Swapping side chains on a minibinder for a YCII-related protein

The target is a bacterial YCII-related domain-containing protein.

Target sequence: MVPEKQLFIVVRRYGPPYDAERALEAQSEWEAHRVFMNALEAEGIVRLGGPLEGAGEVLLVFRAAEAEEIEQWLANDPWTRSGILSTTRIVPWNLRIGKIA

Starting binder: NPKEEFRESLRAAKVIQIIAAVALAKSAKTVEEADRKKKESLEQLDSRFKFLERKTGGDEELLEELEEAYEEVKEEIEEEFEKRRKELEEQ

Structure prediction before any mutation:
Amino acid sequence: MVPEKQLFIVVRRYGPPYDAERALEAQSEWEAHRVFMNALEAEGIVRLGGPLEGAGEVLLVFRAAEAEEIEQWLANDPWTRSGILSTTRIVPWNLRIGKIA
Amino acid sequence: NPKEEFRESLRAAKVIQIIAAVALAKSAKTVEEADRKKKESLEQLDSRFKFLERKTGGDEELLEELEEAYEEVKEEIEEEFEKRRKELEEQ
Repeated sequence: MVPEKQLFIVVRRYGPPYDAERALEAQSEWEAHRVFMNALEAEGIVRLGGPLEGAGEVLLVFRAAEAEEIEQWLANDPWTRSGILSTTRIVPWNLRIGKIA
Repeated sequence: NPKEEFRESLRAAKVIQIIAAVALAKSAKTVEEADRKKKESLEQLDSRFKFLERKTGGDEELLEELEEAYEEVKEEIEEEFEKRRKELEEQ
């Protein structure tokens, strides 16, 4: 049986194919990546997301039953396949202050 | 309600796999690239649905629903890539 869904903090790091000299929107396969991530948000799988300034990292908040489910979703991201992003942390997150709609 | 949670996950998987495949098809600029991306999309579909199969716990009703969804999504992915392939061949 599937555990109840909960929140996870997911951290991803830009890898060698990421071109730091170019805007995010100019990276290889940006449109395919954008459409994929927006679809995850529209389906309620990703609740929040965005780059962490100055860190070369992206923070995502996922709603999932377990970390393997998150890895499965992210495996479909063109930027995972290309190596532009790779996941460094997936940690259950107990939200005590604030709300996610 | 474990069955409803499975069905919610199945619905999301159907939507996401199609959206991802459409985006990959649109990104292909040659017939060879479209064929390769089609293979990648179908491999991801198989992997996702194998993961979901484990979540059915062997329930026959859920397995039937999963199989029906798999065939539906696979057909849509194949259609999207065939459409893109024809567009590229006409250039």

None of the structures or outcomes below has been tested in the lab; all are model-based predictions.

The first round tries S27A, and predicted binding holds steady. On the binder's first helix, S27 only grazes the target's E29, and alanine makes no lasting contact. The serine seems to contribute little, and the starting binder remains the best design so far.

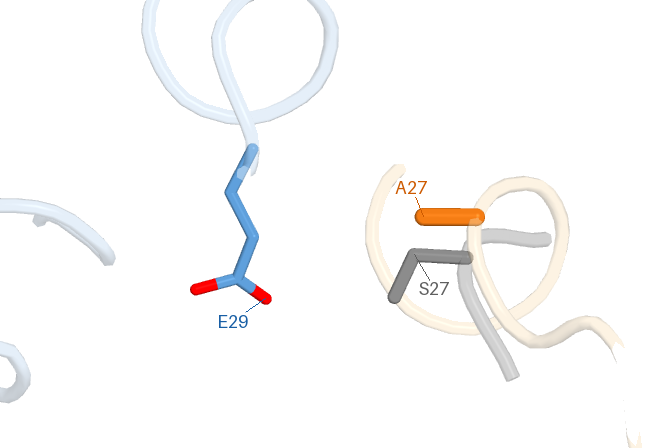
S27A near the target's E29, with the old side chain gray, the new one orange and target residues blue. In every panel, a dashed line is a polar contact in that particular model; some don't hold up in repeat predictions, and the text doesn't count them.

If E5P and Q44S are engineered into this binder, the target is expected to find it an essentially unchanged partner. Proline brushes the target's V2, where E5 had no steady contact. On the second helix, Q44 rests against the target's N76 and R81, while serine hydrogen-bonds to N76. That may be an even trade, and neither swap is kept.

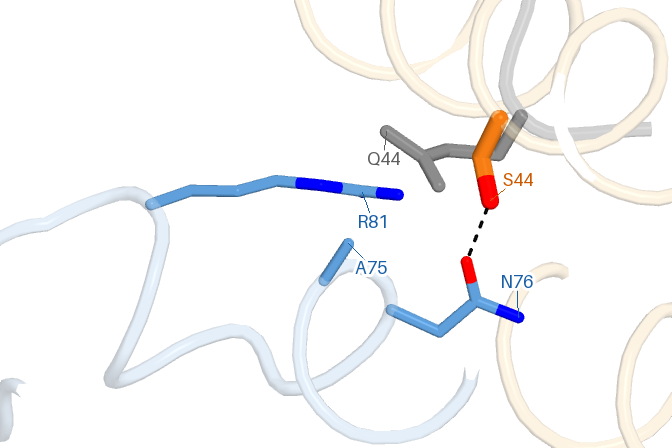
Q44S with the target's A75, N76 and R81.

If you make A23L and E40D, predicted binding goes up. A23 reaches only the target's A32, but leucine extends along that helix to V35 and F36, a hydrophobic patch well suited to it. The shorter D40 gives up the salt bridge E40 made with the target's R81. Elsewhere, the binder's A20 settles against the target's N76 and its L24 against R81. Its K37 loses a salt bridge to E29, and its R48 trades contact with Q72 for a salt bridge to E69. Leucine's reach is a plausible source of the gain, though the swaps are not tested separately. Both carry forward.

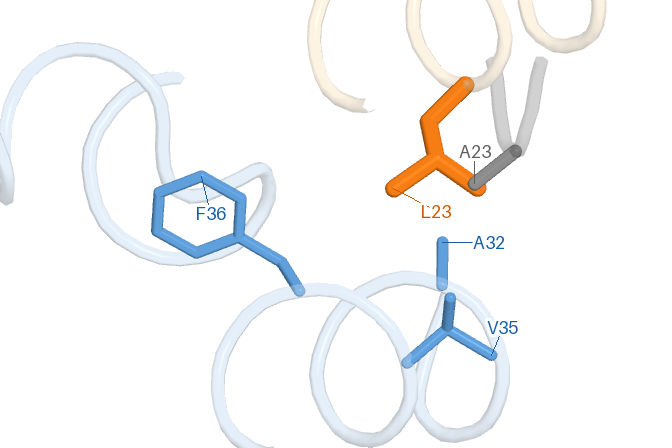
A23L with the target's A32, V35 and F36.

The binder with F51Y and R54P is predicted to fall far short of the best design so far. On the second helix, F51 lies against the target's E66 and E69, and R54 forms a salt bridge with E66. The variant cannot be placed on the target with confidence. Proline removes the charge and tends to break helices, which makes it a suspect, but the tyrosine may share the blame.

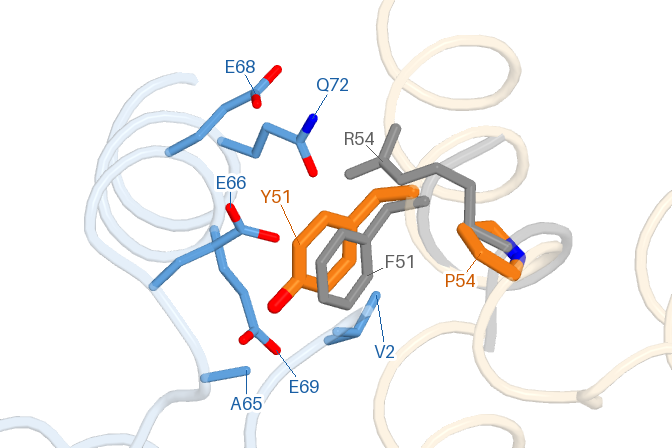
F51Y and R54P laid onto the earlier design's pose, with the target's V2, A65, E66, E68, E69 and Q72.

A20T and F51S probably leave the binder holding the target far less tightly. No reliable bound structure emerges, so only the old contacts offer clues. Threonine puts a branched side chain where A20 sits against the target's N76, and serine removes the ring that covers the target's E66 and E69. Either could be costly.

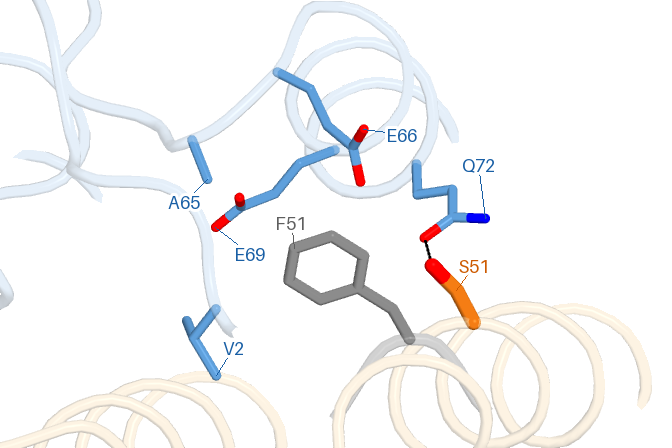
F51S with the target's V2, A65, E66, E69 and Q72.

With L24I and F51M, modelled binding weakens sharply. Isoleucine keeps leucine's contact with the target's R81, and methionine lies along E68, E69 and Q72 instead of E66 and E69. The binder's A20 even gains contact with the target's F36, and its K55 a salt bridge to E69. These contacts don't explain the drop, though a flexible chain may be a poor substitute for a flat ring.

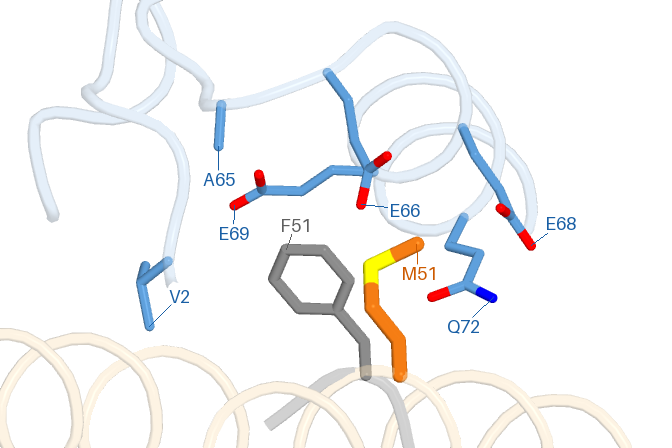
F51M with the target's V2, A65, E66, E68, E69 and Q72.

If F51E alone goes into the binder, the target should find it a much looser partner, according to the prediction. The model finds no convincing way to dock it. Glutamate removes the ring and brings a negative charge toward the target's E66 and E69, so lost packing and repulsion are both likely causes.

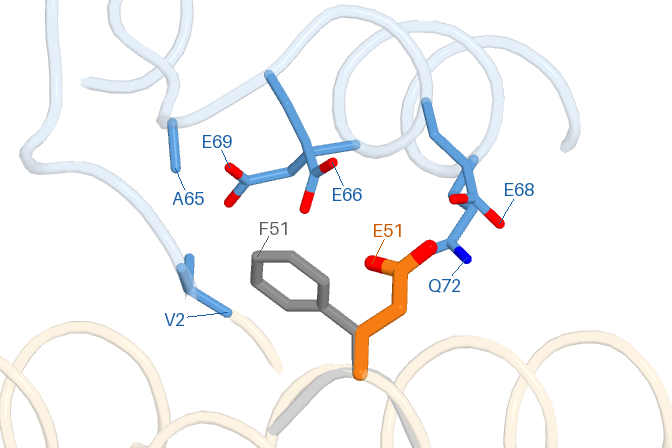
F51E laid onto the earlier design's pose, with the target's V2, A65, E66, E68, E69 and Q72.

Make Q17N, and computed binding stays put. Q17, on the first helix, hydrogen-bonds to the target's N76, while the shorter asparagine only just reaches it. That bond appears dispensable, but the swap brings no gain and Q17 stays.

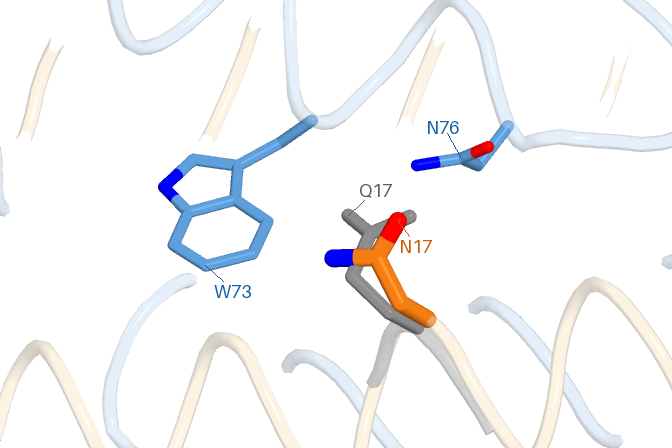
Q17N with the target's W73 and N76.

The binder with Q17R underperforms the best design so far by a wide predicted margin. Its position on the target is too uncertain to read contacts from. Since asparagine is tolerated, losing the bond to the target's N76 is unlikely to be the whole story. Arginine's length or charge may not fit here.

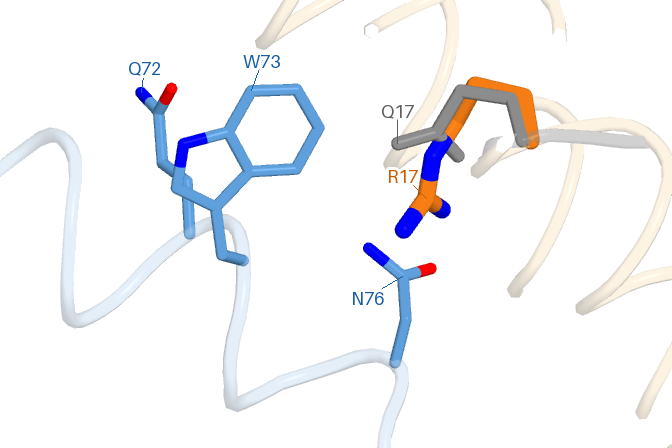
Q17R laid onto the earlier design's pose, with the target's Q72, W73 and N76.

Together, D40Q and F51Y probably leave the binder attached less tightly. Glutamine skims the target's R81, just as aspartate does. Tyrosine keeps the ring's contacts with the target's E66 and E69, adds E68 and Q72, and hydrogen-bonds to E66, while the binder's K55 slips off the target's V2. The hydroxyl may nudge this end of the helix out of place, though D40Q could also contribute.

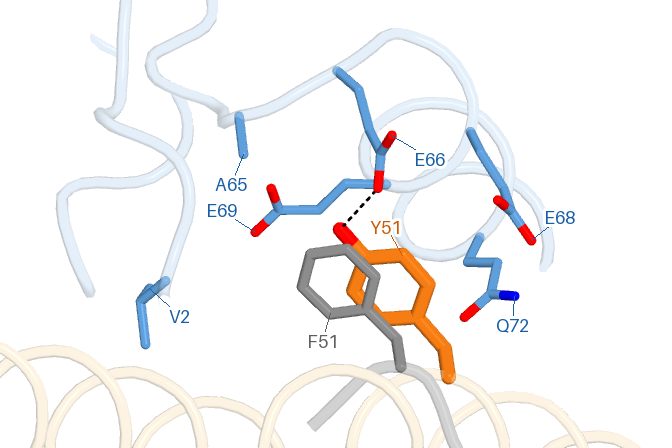
F51Y with the target's V2, A65, E66, E68, E69 and Q72.

With E5M and Q44E, predicted binding drops steeply. Methionine trades a faint contact with the target's K5 for equally faint ones with V2 and P3. Q44 lightly touches the target's Q72, A75, N76 and R81, whereas glutamate forms a salt bridge with R81. The binder's K55 also shifts from the target's V2 to P3. Nothing here clearly accounts for so large a loss, and the new salt bridge does not prevent it.

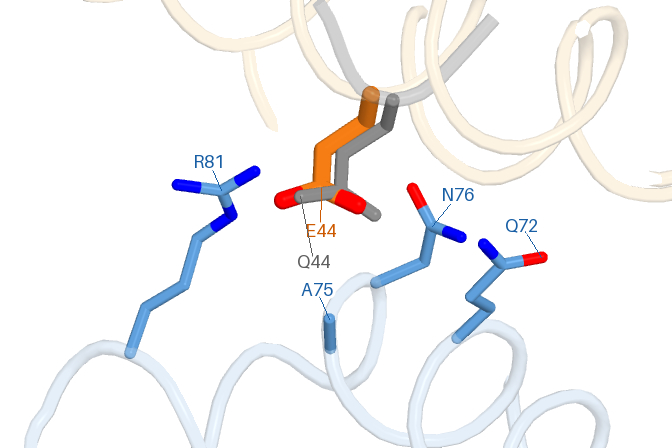
Q44E with the target's Q72, A75, N76 and R81.

Put K55Y into the binder, and the target is expected to find it a tighter partner. K55, late in the second helix, touches the target's V2 but sits close to the target's K5, another positive charge. Tyrosine removes that pairing, nestles against the target's P3 and A65, and hydrogen-bonds to E66. A neutral ring with a polar tip seems to suit this mix of greasy and charged neighbours. K55Y joins the best design so far.

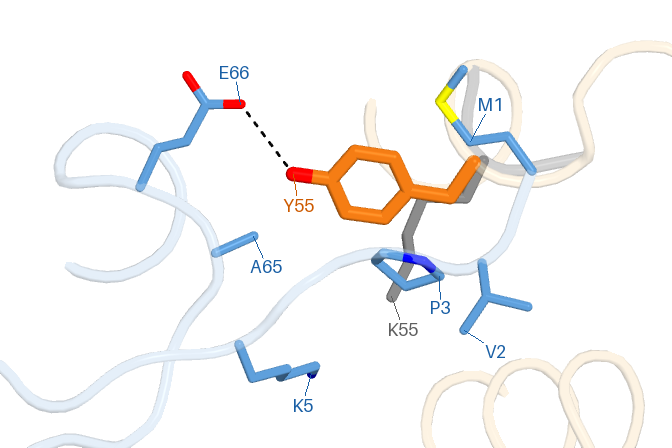
K55Y with the target's M1, V2, P3, K5, A65 and E66.

If you make L23I and R48Q, predicted binding stays about where it is. Isoleucine keeps the target's F36 but loses A32 and V35. Glutamine gives up arginine's salt bridge to the target's E69, while staying against W73 and making a backbone hydrogen bond with Q72. The binder's A12 and A13 also close in on W73, and its E5 pairs with the target's R63. Gains and losses may cancel, and neither swap is kept.

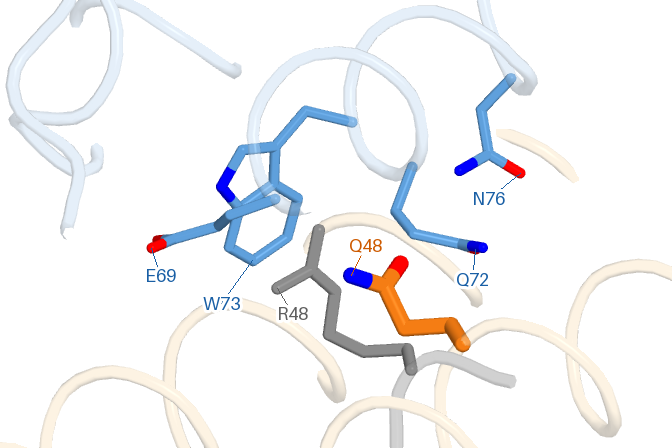
R48Q with the target's E69, Q72, W73 and N76.

The binder with E5Y is computed to bind less well than the best design so far. E5 now rests against the target's V2. Tyrosine touches both V2 and K5, but the binder's S9 loses its hydrogen bond to that lysine. The ring may crowd out the bond, and it also removes a negative charge near a positive one.

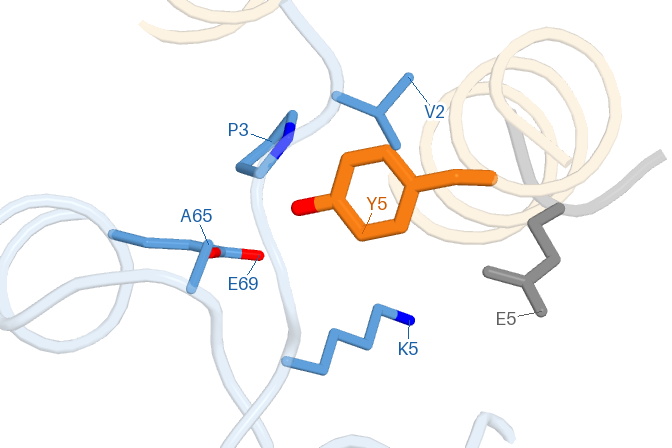
E5Y with the target's V2, P3, K5, A65 and E69.

A20Q probably leaves the binder with a far weaker grip. Glutamine keeps alanine's contact with the target's N76, hydrogen-bonds to its backbone and reaches F36, and the binder's E5 pairs with the target's R63. However, the binder's Q17 loses its bond to N76, and its L23 comes away from the target's A32 and F36. The larger side chain seems to act as a wedge, which would also fit the earlier result with threonine.

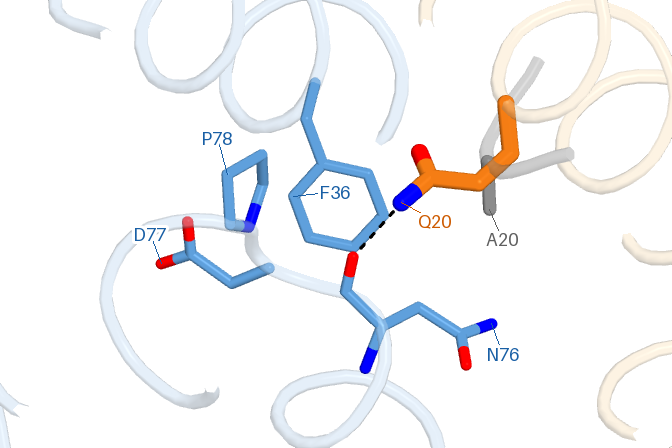
A20Q with the target's F36, N76, D77 and P78.

With I16L and Y55W, modelled binding weakens. I16 sits among the target's F36, A39, L40, E43 and W73, and leucine loses F36, which the binder's A20 now touches. Tryptophan keeps the target's P3 and A65 and adds V2, E69 and a backbone bond with M1, but lacks tyrosine's hydrogen bond to E66. The binder's R48 also loses its salt bridge to E69. Either swap could be responsible, and a good fit may matter more than a bigger ring.

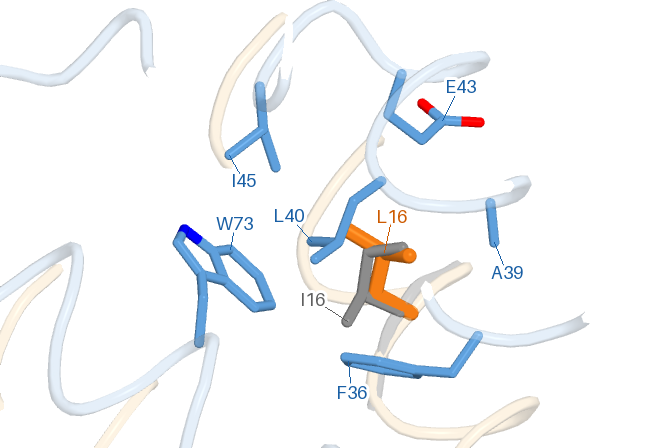
I16L with the target's F36, A39, L40, E43, I45 and W73.

If R48M is engineered into this binder, the target is predicted to find it a tighter partner. Arginine lies against the target's E69 and W73, with a salt bridge to E69 and a hydrogen bond to Q72. Methionine gives up E69, settles against Q72 and W73, and makes a backbone hydrogen bond with Q72. The binder's A12 gains contact with W73, its P2 meets the target's M1, and its E5 pairs with R63. An uncharged side chain may let both helices sit closer around the tryptophan, as the glutamine variant also suggests. The swap is kept.

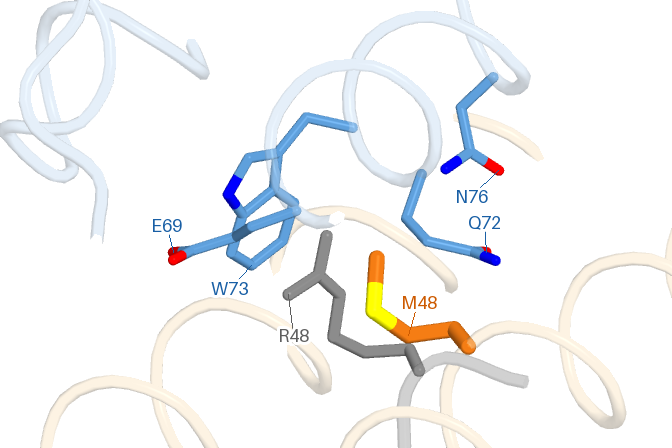
R48M with the target's E69, Q72, W73 and N76.

The best design overall carries A23L, E40D, R48M and K55Y. It is predicted to bind far better than the starting binder, with a confidently modelled interface.

Final binder: NPKEEFRESLRAAKVIQIIAAVLLAKSAKTVEEADRKKKDSLEQLDSMFKFLERYTGGDEELLEELEEAYEEVKEEIEEEFEKRRKELEEQ

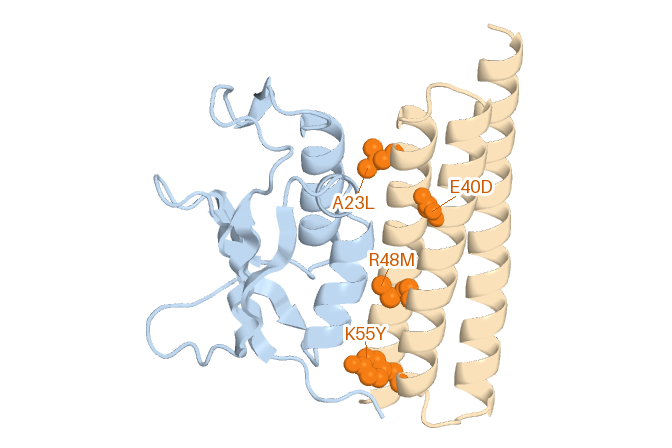
The final complex, with the target pale blue, the binder pale orange and the side chains that differ from the start as orange spheres.

The predictions favor a binder whose first helix covers the target's hydrophobic patch, from A32, V35 and F36 through A39 and L40 to W73. That means isoleucine at binder position 16, leucine at 23, and small alanines at 12, 13 and especially 20. On the second helix they favor methionine at 48 against the target's Q72 and W73, phenylalanine at 51 across E66, E68, E69 and Q72, and tyrosine at 55 to meet P3 and A65 and bond to E66. Every variant that replaces F51 fares worse, although only glutamate is tried alone. Around the edge, the binder's E5 and R54 pair with the target's R63 and E68.

The predictions argue against bulk at binder position 20, arginine at 17, tyrosine at 5, an acid at 51 and lysine at 55 beside the target's K5, and they give reason to be wary of proline at 54. Extra salt bridges and hydrogen bonds are no guarantee of a gain. This target appears to prefer snug, uncharged side chains at the center of the interface, with charge pairs left to the rim.